Nanobody variants against region 4 of sigma-70

The target was region 4 of sigma-70: MTIDETRTFLKSYKSMANRVEYINNKMINVKSIRYDDAQRCSYGEPKTQNDYIIMKDEYLSQMQEIKDSIERLSSMTYRNILFYRYIECLSVYDIAEIMDYSPATVRTYILDAVKELSVIM

The starting nanobody, numbered sequentially along the chain, was: EVQLVESGGGLVQPGGSLRLSCAASGFTFSSKYRIHWVRRAPGKGEELVARLSLFTGKTYYADSVKGRFTISADISKNTAYLQMNSLRVEDTAVYYCARSKLYVIIDNFVGALDHWGQGTLVTVSS

Predicted structure:
């Protein structure tokens, strides 16, 4: 994959995590909804609780694949820095403090780690 | 041009087995793709049957087929397979092979599939 495609793949983790959080909130609120209000719909209609379970499982599976992909890197430093950046969604400055690097070094290692991942993908 | 060609469909009795093949041309199976089997029963919409990541090897199966169907791929032959065992009448459908890119989020699986085959009919009846 290209570096840009690999970066898109890594960034999708946060997007799916946000969608899972939304689904969890909808499932909590749906507990008060009667069966007769639930309808299966292909377009703009309310989703059932089973629909939310299926969607959530779909996102969680894809999120795990992103984690598994990072684990394929041989460098522990590259694995850890990508986990901090894309899984835990820490800022470059937070990562620099945790790993005892400068922010410039963190930016360089993130780029190098993404490049390495793009080669094996 | 990118093409996926399904084969191996046919008539089979309940309890029988079939193996579907999906031959790819115009692109090479690589780690940047997922391969899907999708079915459409008469009068029904699309159902994701199985998915395989060509990068991680991770599989996904619909609950209705778990334990009975197995998705696989042979990278050297540029071909994916669906082994269908213990077939039931409700498995009767047109089966499609389709592709998605690893970096495209699957939230509506139909929308994530960028290329589809023409389909192969599987009929399960006594």
């Amino acid at each position: 994959m290209t570096i840009d495609e690999t970066r898109t793949f890594l960034k999708s983790y946060k997007s799916m995590a946000n969608r899972v959080e939304y689904i969890n909130n909808k499932m909590i609120n749906v507990k008060s909804i009667r069966y007769d209000d639930a309808q299966r719909c292909s377009y703009g209609e309310p989703k059932t609780q089973n629909d939310y379970i299926i969607m959530k499982d779909e996102y969680l599976s894809q999120m795990q694949e992103i984690k598994d992909s990072i684990e394929r890197l041989s460098s522990m430093t590259y694995r850890n820095i990508l986990f901090y950046r894309y899984i835990e969604c820490l800022s470059v400055y937070d990562i620099a403090e945790i790993m005892d690097y400068s922010p410039a070094t963190v930016r360089t290692y993130i780029l190098d780690a993404v490049k390495e991942l793009s080669v094996i993908m | 041009e990118v093409q996926l060609v399904e084969s191996g469909g046919g008539l089979v009795q309940p309890g029988g087995s079939l193996r579907l093949s999906c031959a790819a041309s115009g692109f090479t199976f690589s780690s940047k793709y997922r391969i899907h089997w999708v079915r459409r029963a008469p009068g029904k919409g699309e159902e994701l049957v199985a998915r395989l990541s060509l990068f991680t090897g991770k599989t996904y199966y619909a609950d209705s087929v778990k334990g009975r169907f197995t998705i696989s791929a042979d990278i050297s032959k540029n071909t994916a397979y669906l082994q269908m065992n213990s077939l039931r009448v409700e498995d009767t459908a047109v089966y499609y092979c389709a592709r998605s890119k690893l970096y495209v989020i699957i939230d509506n699986f139909v929308g994530a599939l960028d290329h589809w085959g023409q389909g192969t009919l599987v009929t399960v009846s006594s």

All structures and binding outcomes here were computed, and none was measured.

Following a replacement of F with Q at position 55 in CDR2, the binder was predicted to bind about as tightly as the parent sequence, meaning the best design so far. F55 had rested against target S69, R72, I120 and M121, with a backbone hydrogen bond to R72. Glutamine hydrogen bonded to S69 and R72 and still touched M121, although binder S31 lost its packing there. The polar contacts may have offset the lost aromatic surface. The parent kept F55.

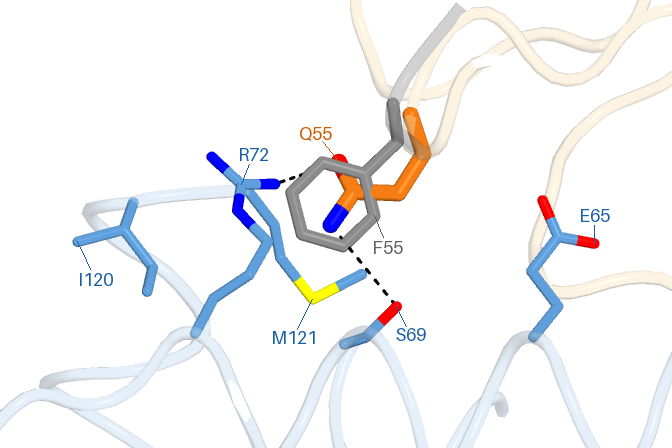
F to Q at position 55, with the old side chain in gray, the new one in orange and target E65, S69, R72, I120 and M121 in blue. Each close-up shows one of several predicted models, with close polar atoms joined by dashes; a bond that most other predictions lack is treated as absent in the text.

L to H at position 102 in CDR3 weakened predicted binding. Leucine had packed against target F9, while the mutant could not be placed with confidence. A more polar ring may be a poor partner for that hydrophobic spot, but there were no reliable new contacts to confirm it.

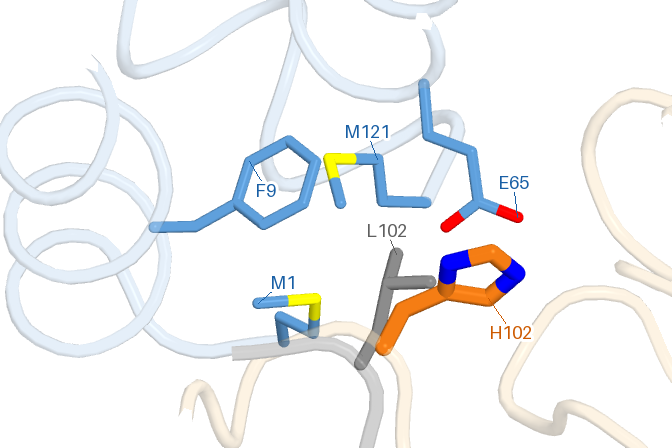
L to H at position 102, with target M1, F9, E65 and M121.

With T to Y at position 56 in CDR2, modelled binding held steady. Threonine had touched and hydrogen bonded to target E65. Tyrosine instead lay against target D68 and R72, hydrogen bonding to D68. Losses elsewhere may have cancelled any benefit: binder F55 lost its backbone bond to R72, and binder Y103 and I105 lost contact with target T8 and R19, respectively. The replacement was not kept.

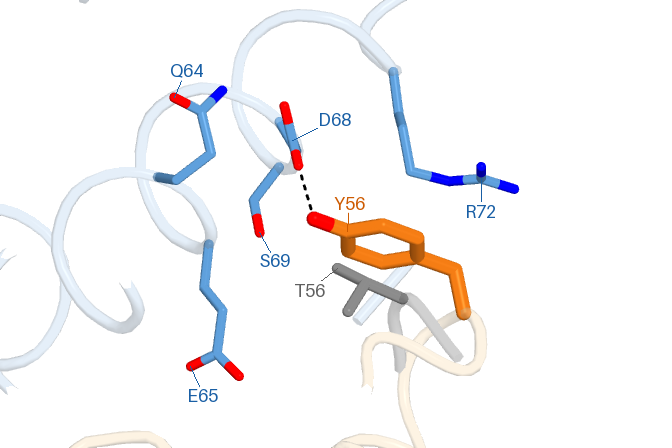
T to Y at position 56, with target Q64, E65, D68, S69 and R72.

S to H at position 53 in CDR2 seemed to diminish affinity in the prediction. The serine had hydrogen bonded to target E65, and the mutant gave no dependable binding geometry. Possibly a bulky ring could not fit where a small hydroxyl had reached the carboxylate.

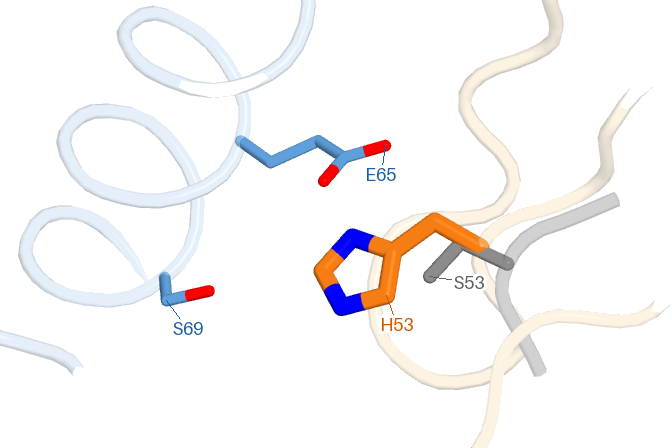
S to H at position 53, with target E65 and S69.

Introduced into the parent sequence, V to W at position 104 in CDR3 produced a loss in computed binding. Valine had only grazed target Q62, so there was little direct contact to lose. The mutant's placement was uncertain, leaving crowding or a distorted loop as guesses at the cause.

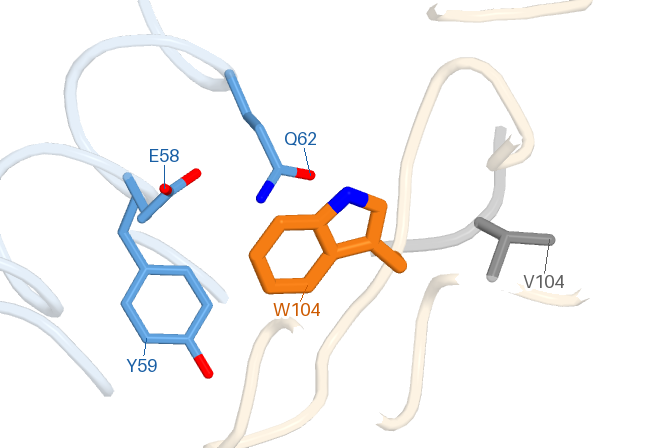
V to W at position 104, with target E58, Y59 and Q62.

After D to P at position 107 in CDR3, the binder was expected to hold the target less tightly. Aspartate had formed a salt bridge with target R19 and leaned on target Y59. No trustworthy complex emerged for the mutant. Proline removes the charge and restricts the backbone, and either could have mattered.

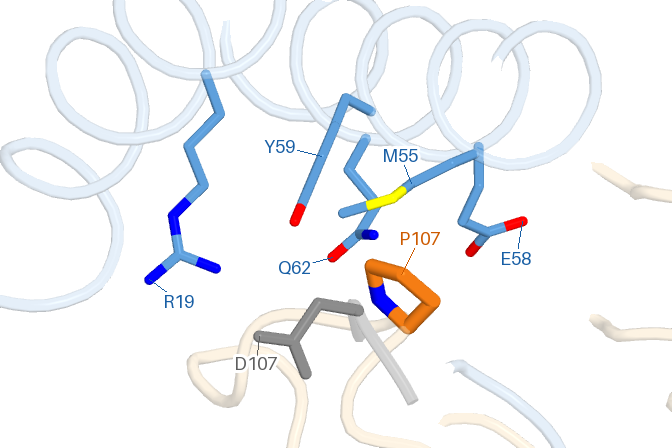
D to P at position 107, with target R19, M55, E58, Y59 and Q62.

T to L at position 56 strengthened predicted binding, and this mutant became the parent sequence. Leucine gave up threonine's contacts with target E65 and settled against target D68 and R72, while binder F55 lost its backbone bond to R72. Charged side chains have carbon stems that a hydrophobic neighbor can cover. Tyrosine had reached the same residues without a net gain, so the more compact leucine may have fitted with less disturbance elsewhere.

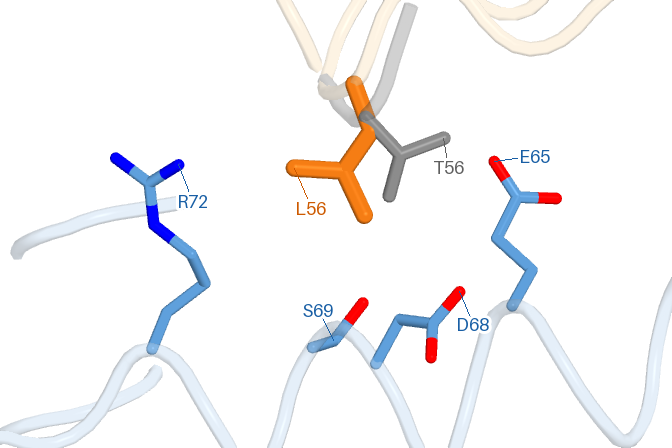
T to L at position 56, with target E65, D68, S69 and R72.

With F to G at position 109 in CDR3, modelled binding improved greatly over the parent sequence, and the replacement was carried forward. Neither residue made a consistent contact with the target. Elsewhere, binder K58 gained packing against target E65 and binder Y60 against target E58, while a salt bridge between binder K32 and target E5 disappeared. The effect was probably indirect: removing the ring or freeing the backbone may have let the nanobody seat its CDR2 side more closely.

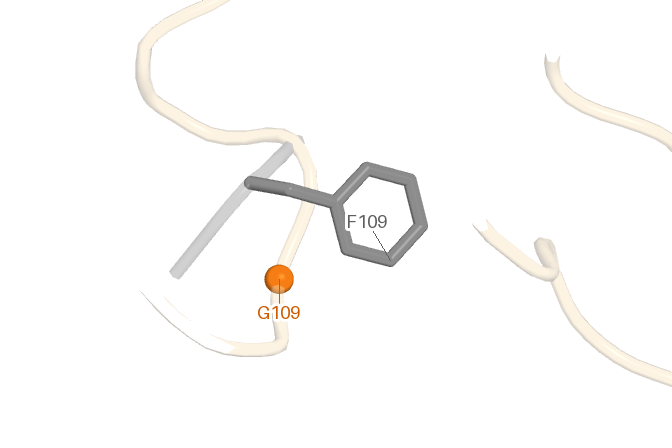
F to G at position 109, with no target residue near enough to be drawn.

D to Y at position 107 appeared to lower computed affinity. In this parent, aspartate touched target Y59 without the earlier salt bridge, and tyrosine did the same. However, binder K58 lost contact with target E65, and binder N108 with target M55. The larger side chain may have shifted the loop while adding nothing of its own.

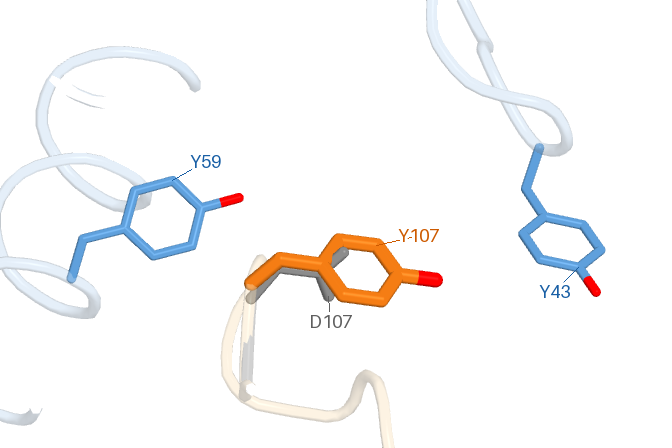
D to Y at position 107, with target Y43 and Y59.

Placed in the parent sequence, L to Y at position 102 brought a drop in predicted binding. Leucine had contacted target M1 and F9. Tyrosine kept F9, traded M1 for target M121 and hydrogen bonded to target E65 and S69. Binder K32 also lost M1, and binder D63 came close to the similarly charged target D57. The new bonds apparently did not repay those changes. Together with the histidine mutant, this suggested a preference for a nonpolar, aliphatic side chain.

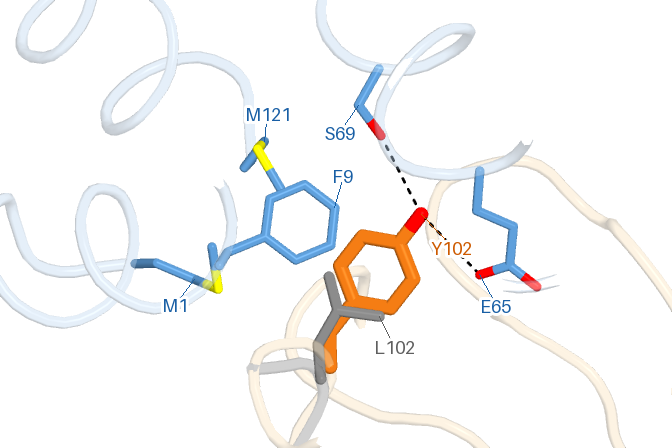
L to Y at position 102, with target M1, F9, E65, S69 and M121.

Following F to A at position 55, the binder was predicted to bind less tightly. The ring had covered target S69, I120 and M121, whereas alanine only brushed target R72. Binder L56 picked up contact with target E65, evidently too little to compensate. Unlike glutamine, alanine offered no side-chain hydrogen bonds in exchange for the lost packing.

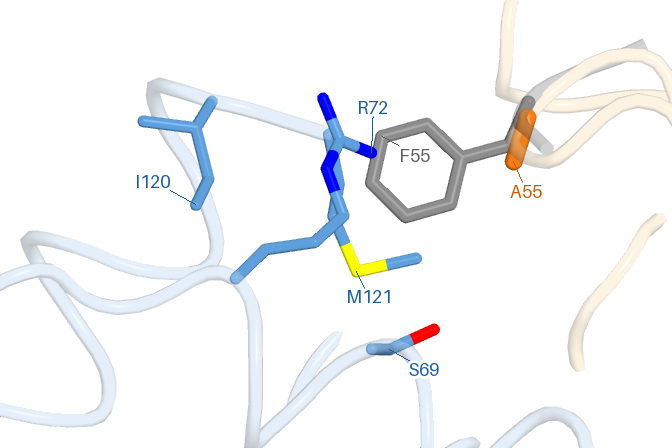
F to A at position 55, with target S69, R72, I120 and M121.

S to M at position 31 in CDR1 sharply weakened modelled binding. Serine had hydrogen bonded to the backbone of target M121. Methionine merely lay against that residue, and binder K58 lost its contact with target E65. A backbone polar group needs a partner when it is covered, which may explain why a larger, greasier side chain was such a poor substitute.

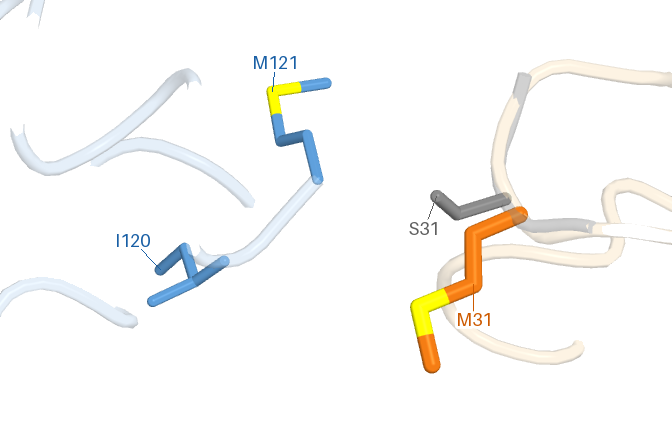
S to M at position 31, with target I120 and M121.

With Y to L at position 103 in CDR3, computed binding deteriorated greatly. Tyrosine had lain across E5, T8 and F9 on a target helix. Leucine kept E5 and F9 and reached target M1, but left T8. Binder S31 also lost its bond to the target M121 backbone, and binder K32 and K58 came away from target M1 and E65, respectively. Such scattered losses suggested that the tyrosine helped orient the whole binder.

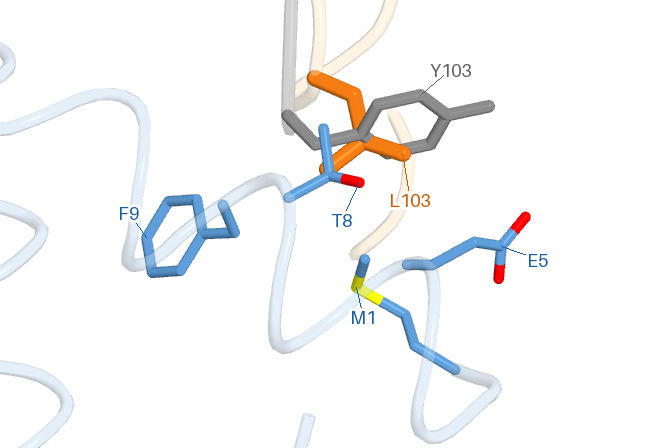
Y to L at position 103, with target M1, E5, T8 and F9.

I to Q at position 105 in CDR3 seemed to reduce predicted affinity. Isoleucine had nestled among target S12, M16, R19 and Y59. Glutamine retained S12 and M16 and hydrogen bonded to target S15 and R19, but stopped packing against R19 and Y59. Burying an amide means stripping water from it, so the bonds were probably worth less than the hydrophobic fit.

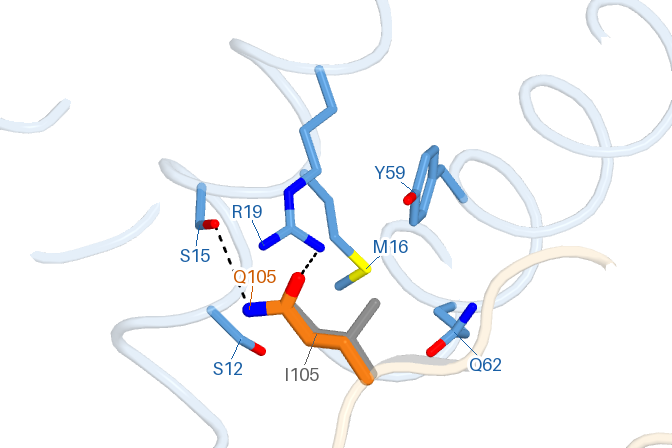
I to Q at position 105, with target S12, S15, M16, R19, Y59 and Q62.

Introduced into the parent sequence, L to I at position 52 in CDR2 produced a gain in modelled binding and was kept. Neither side chain touched the target consistently, so the contacts did not explain the result. Isoleucine's branched shape favors beta strands and might have steadied the neighboring binder residues R51 and S53, but that is conjecture.

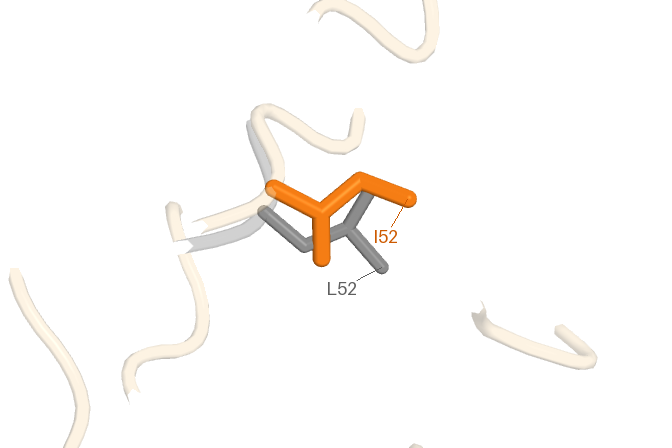
L to I at position 52, with no target residue near enough to be drawn.

After D to Y at position 107, now in the parent carrying I52, the binder was again expected to bind less tightly. Aspartate had touched only target Y59, and tyrosine added packing and a hydrogen bond with target R19. Binder Y103 gained contact with target M1, and the binder G109 backbone bonded to target E58. Against that, binder I105 lost R19 and binder N108 lost target M55. The N108 loss occurred in both backgrounds, suggesting that tyrosine displaced useful packing next door.

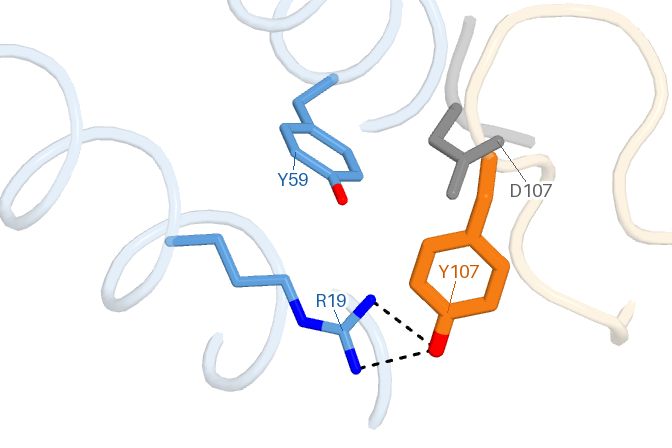
D to Y at position 107, with target R19 and Y59.

K to F at position 32 in CDR1 weakened computed binding. Both side chains rested on target M1, so the contacts gave no clear reason. Lysine had bridged to target E5 in an earlier parent, and its positive charge may still have been useful near that acid.

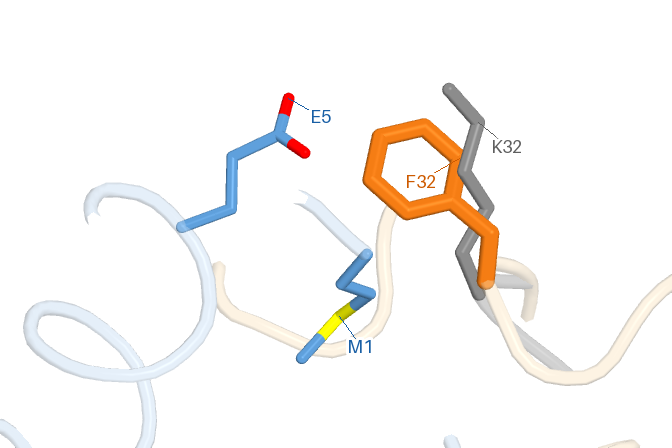
K to F at position 32, with target M1 and E5.

With F to L at position 55, predicted binding fell below that of the parent sequence. Phenylalanine had spanned target S69, R72, I120 and M121, while leucine reached only M121. Hydrophobicity alone was apparently insufficient. Although glutamine was tested in an earlier parent, the mutants here together suggested a need to engage both the target's S69/R72 helix and its C-terminal end.

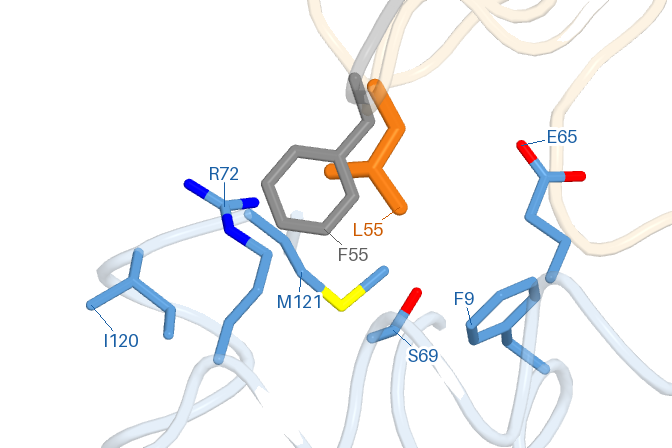
F to L at position 55, with target F9, E65, S69, R72, I120 and M121.

The best design overall combined L to I at position 52, T to L at position 56 and F to G at position 109. Its interface was modelled with confidence, and it was predicted to bind far better than the starting nanobody.

Its sequence was: EVQLVESGGGLVQPGGSLRLSCAASGFTFSSKYRIHWVRRAPGKGEELVARISLFLGKTYYADSVKGRFTISADISKNTAYLQMNSLRVEDTAVYYCARSKLYVIIDNGVGALDHWGQGTLVTVSS

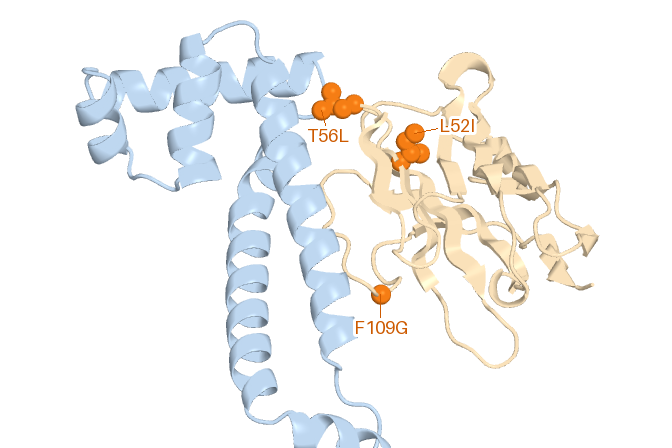
The whole final complex, with the target in pale blue, the binder in pale orange and the side chains that differ from the start as orange spheres.

For this target, the predictions favored well-fitted packing against a mostly helical surface. In CDR3, that meant leucine at 102 against target M1 and F9, tyrosine at 103 across target E5, T8 and F9, and isoleucine at 105 among target S12, M16, R19 and Y59. In CDR2, it meant a side chain at 55 with phenylalanine's reach and leucine at 56 against target D68 and R72. Away from direct contact, isoleucine at 52 and especially glycine at 109 were preferred.

The predictions also favored small hydroxyls at binder positions 31 and 53, bonding to the target M121 backbone and target E65, along with lysine at 32 and aspartate at 107. Binder R34, R51 and K58 formed salt bridges with target E65, E58 and D68, respectively, although no mutant tested them. The replacements to avoid most were methionine at 31 and leucine at 103. Bulky rings at 32, 53, 104 or 107, proline at 107, polar groups at 102 or 105 and smaller aliphatic residues at 55 were also disfavored, even where a mutant gained hydrogen bonds.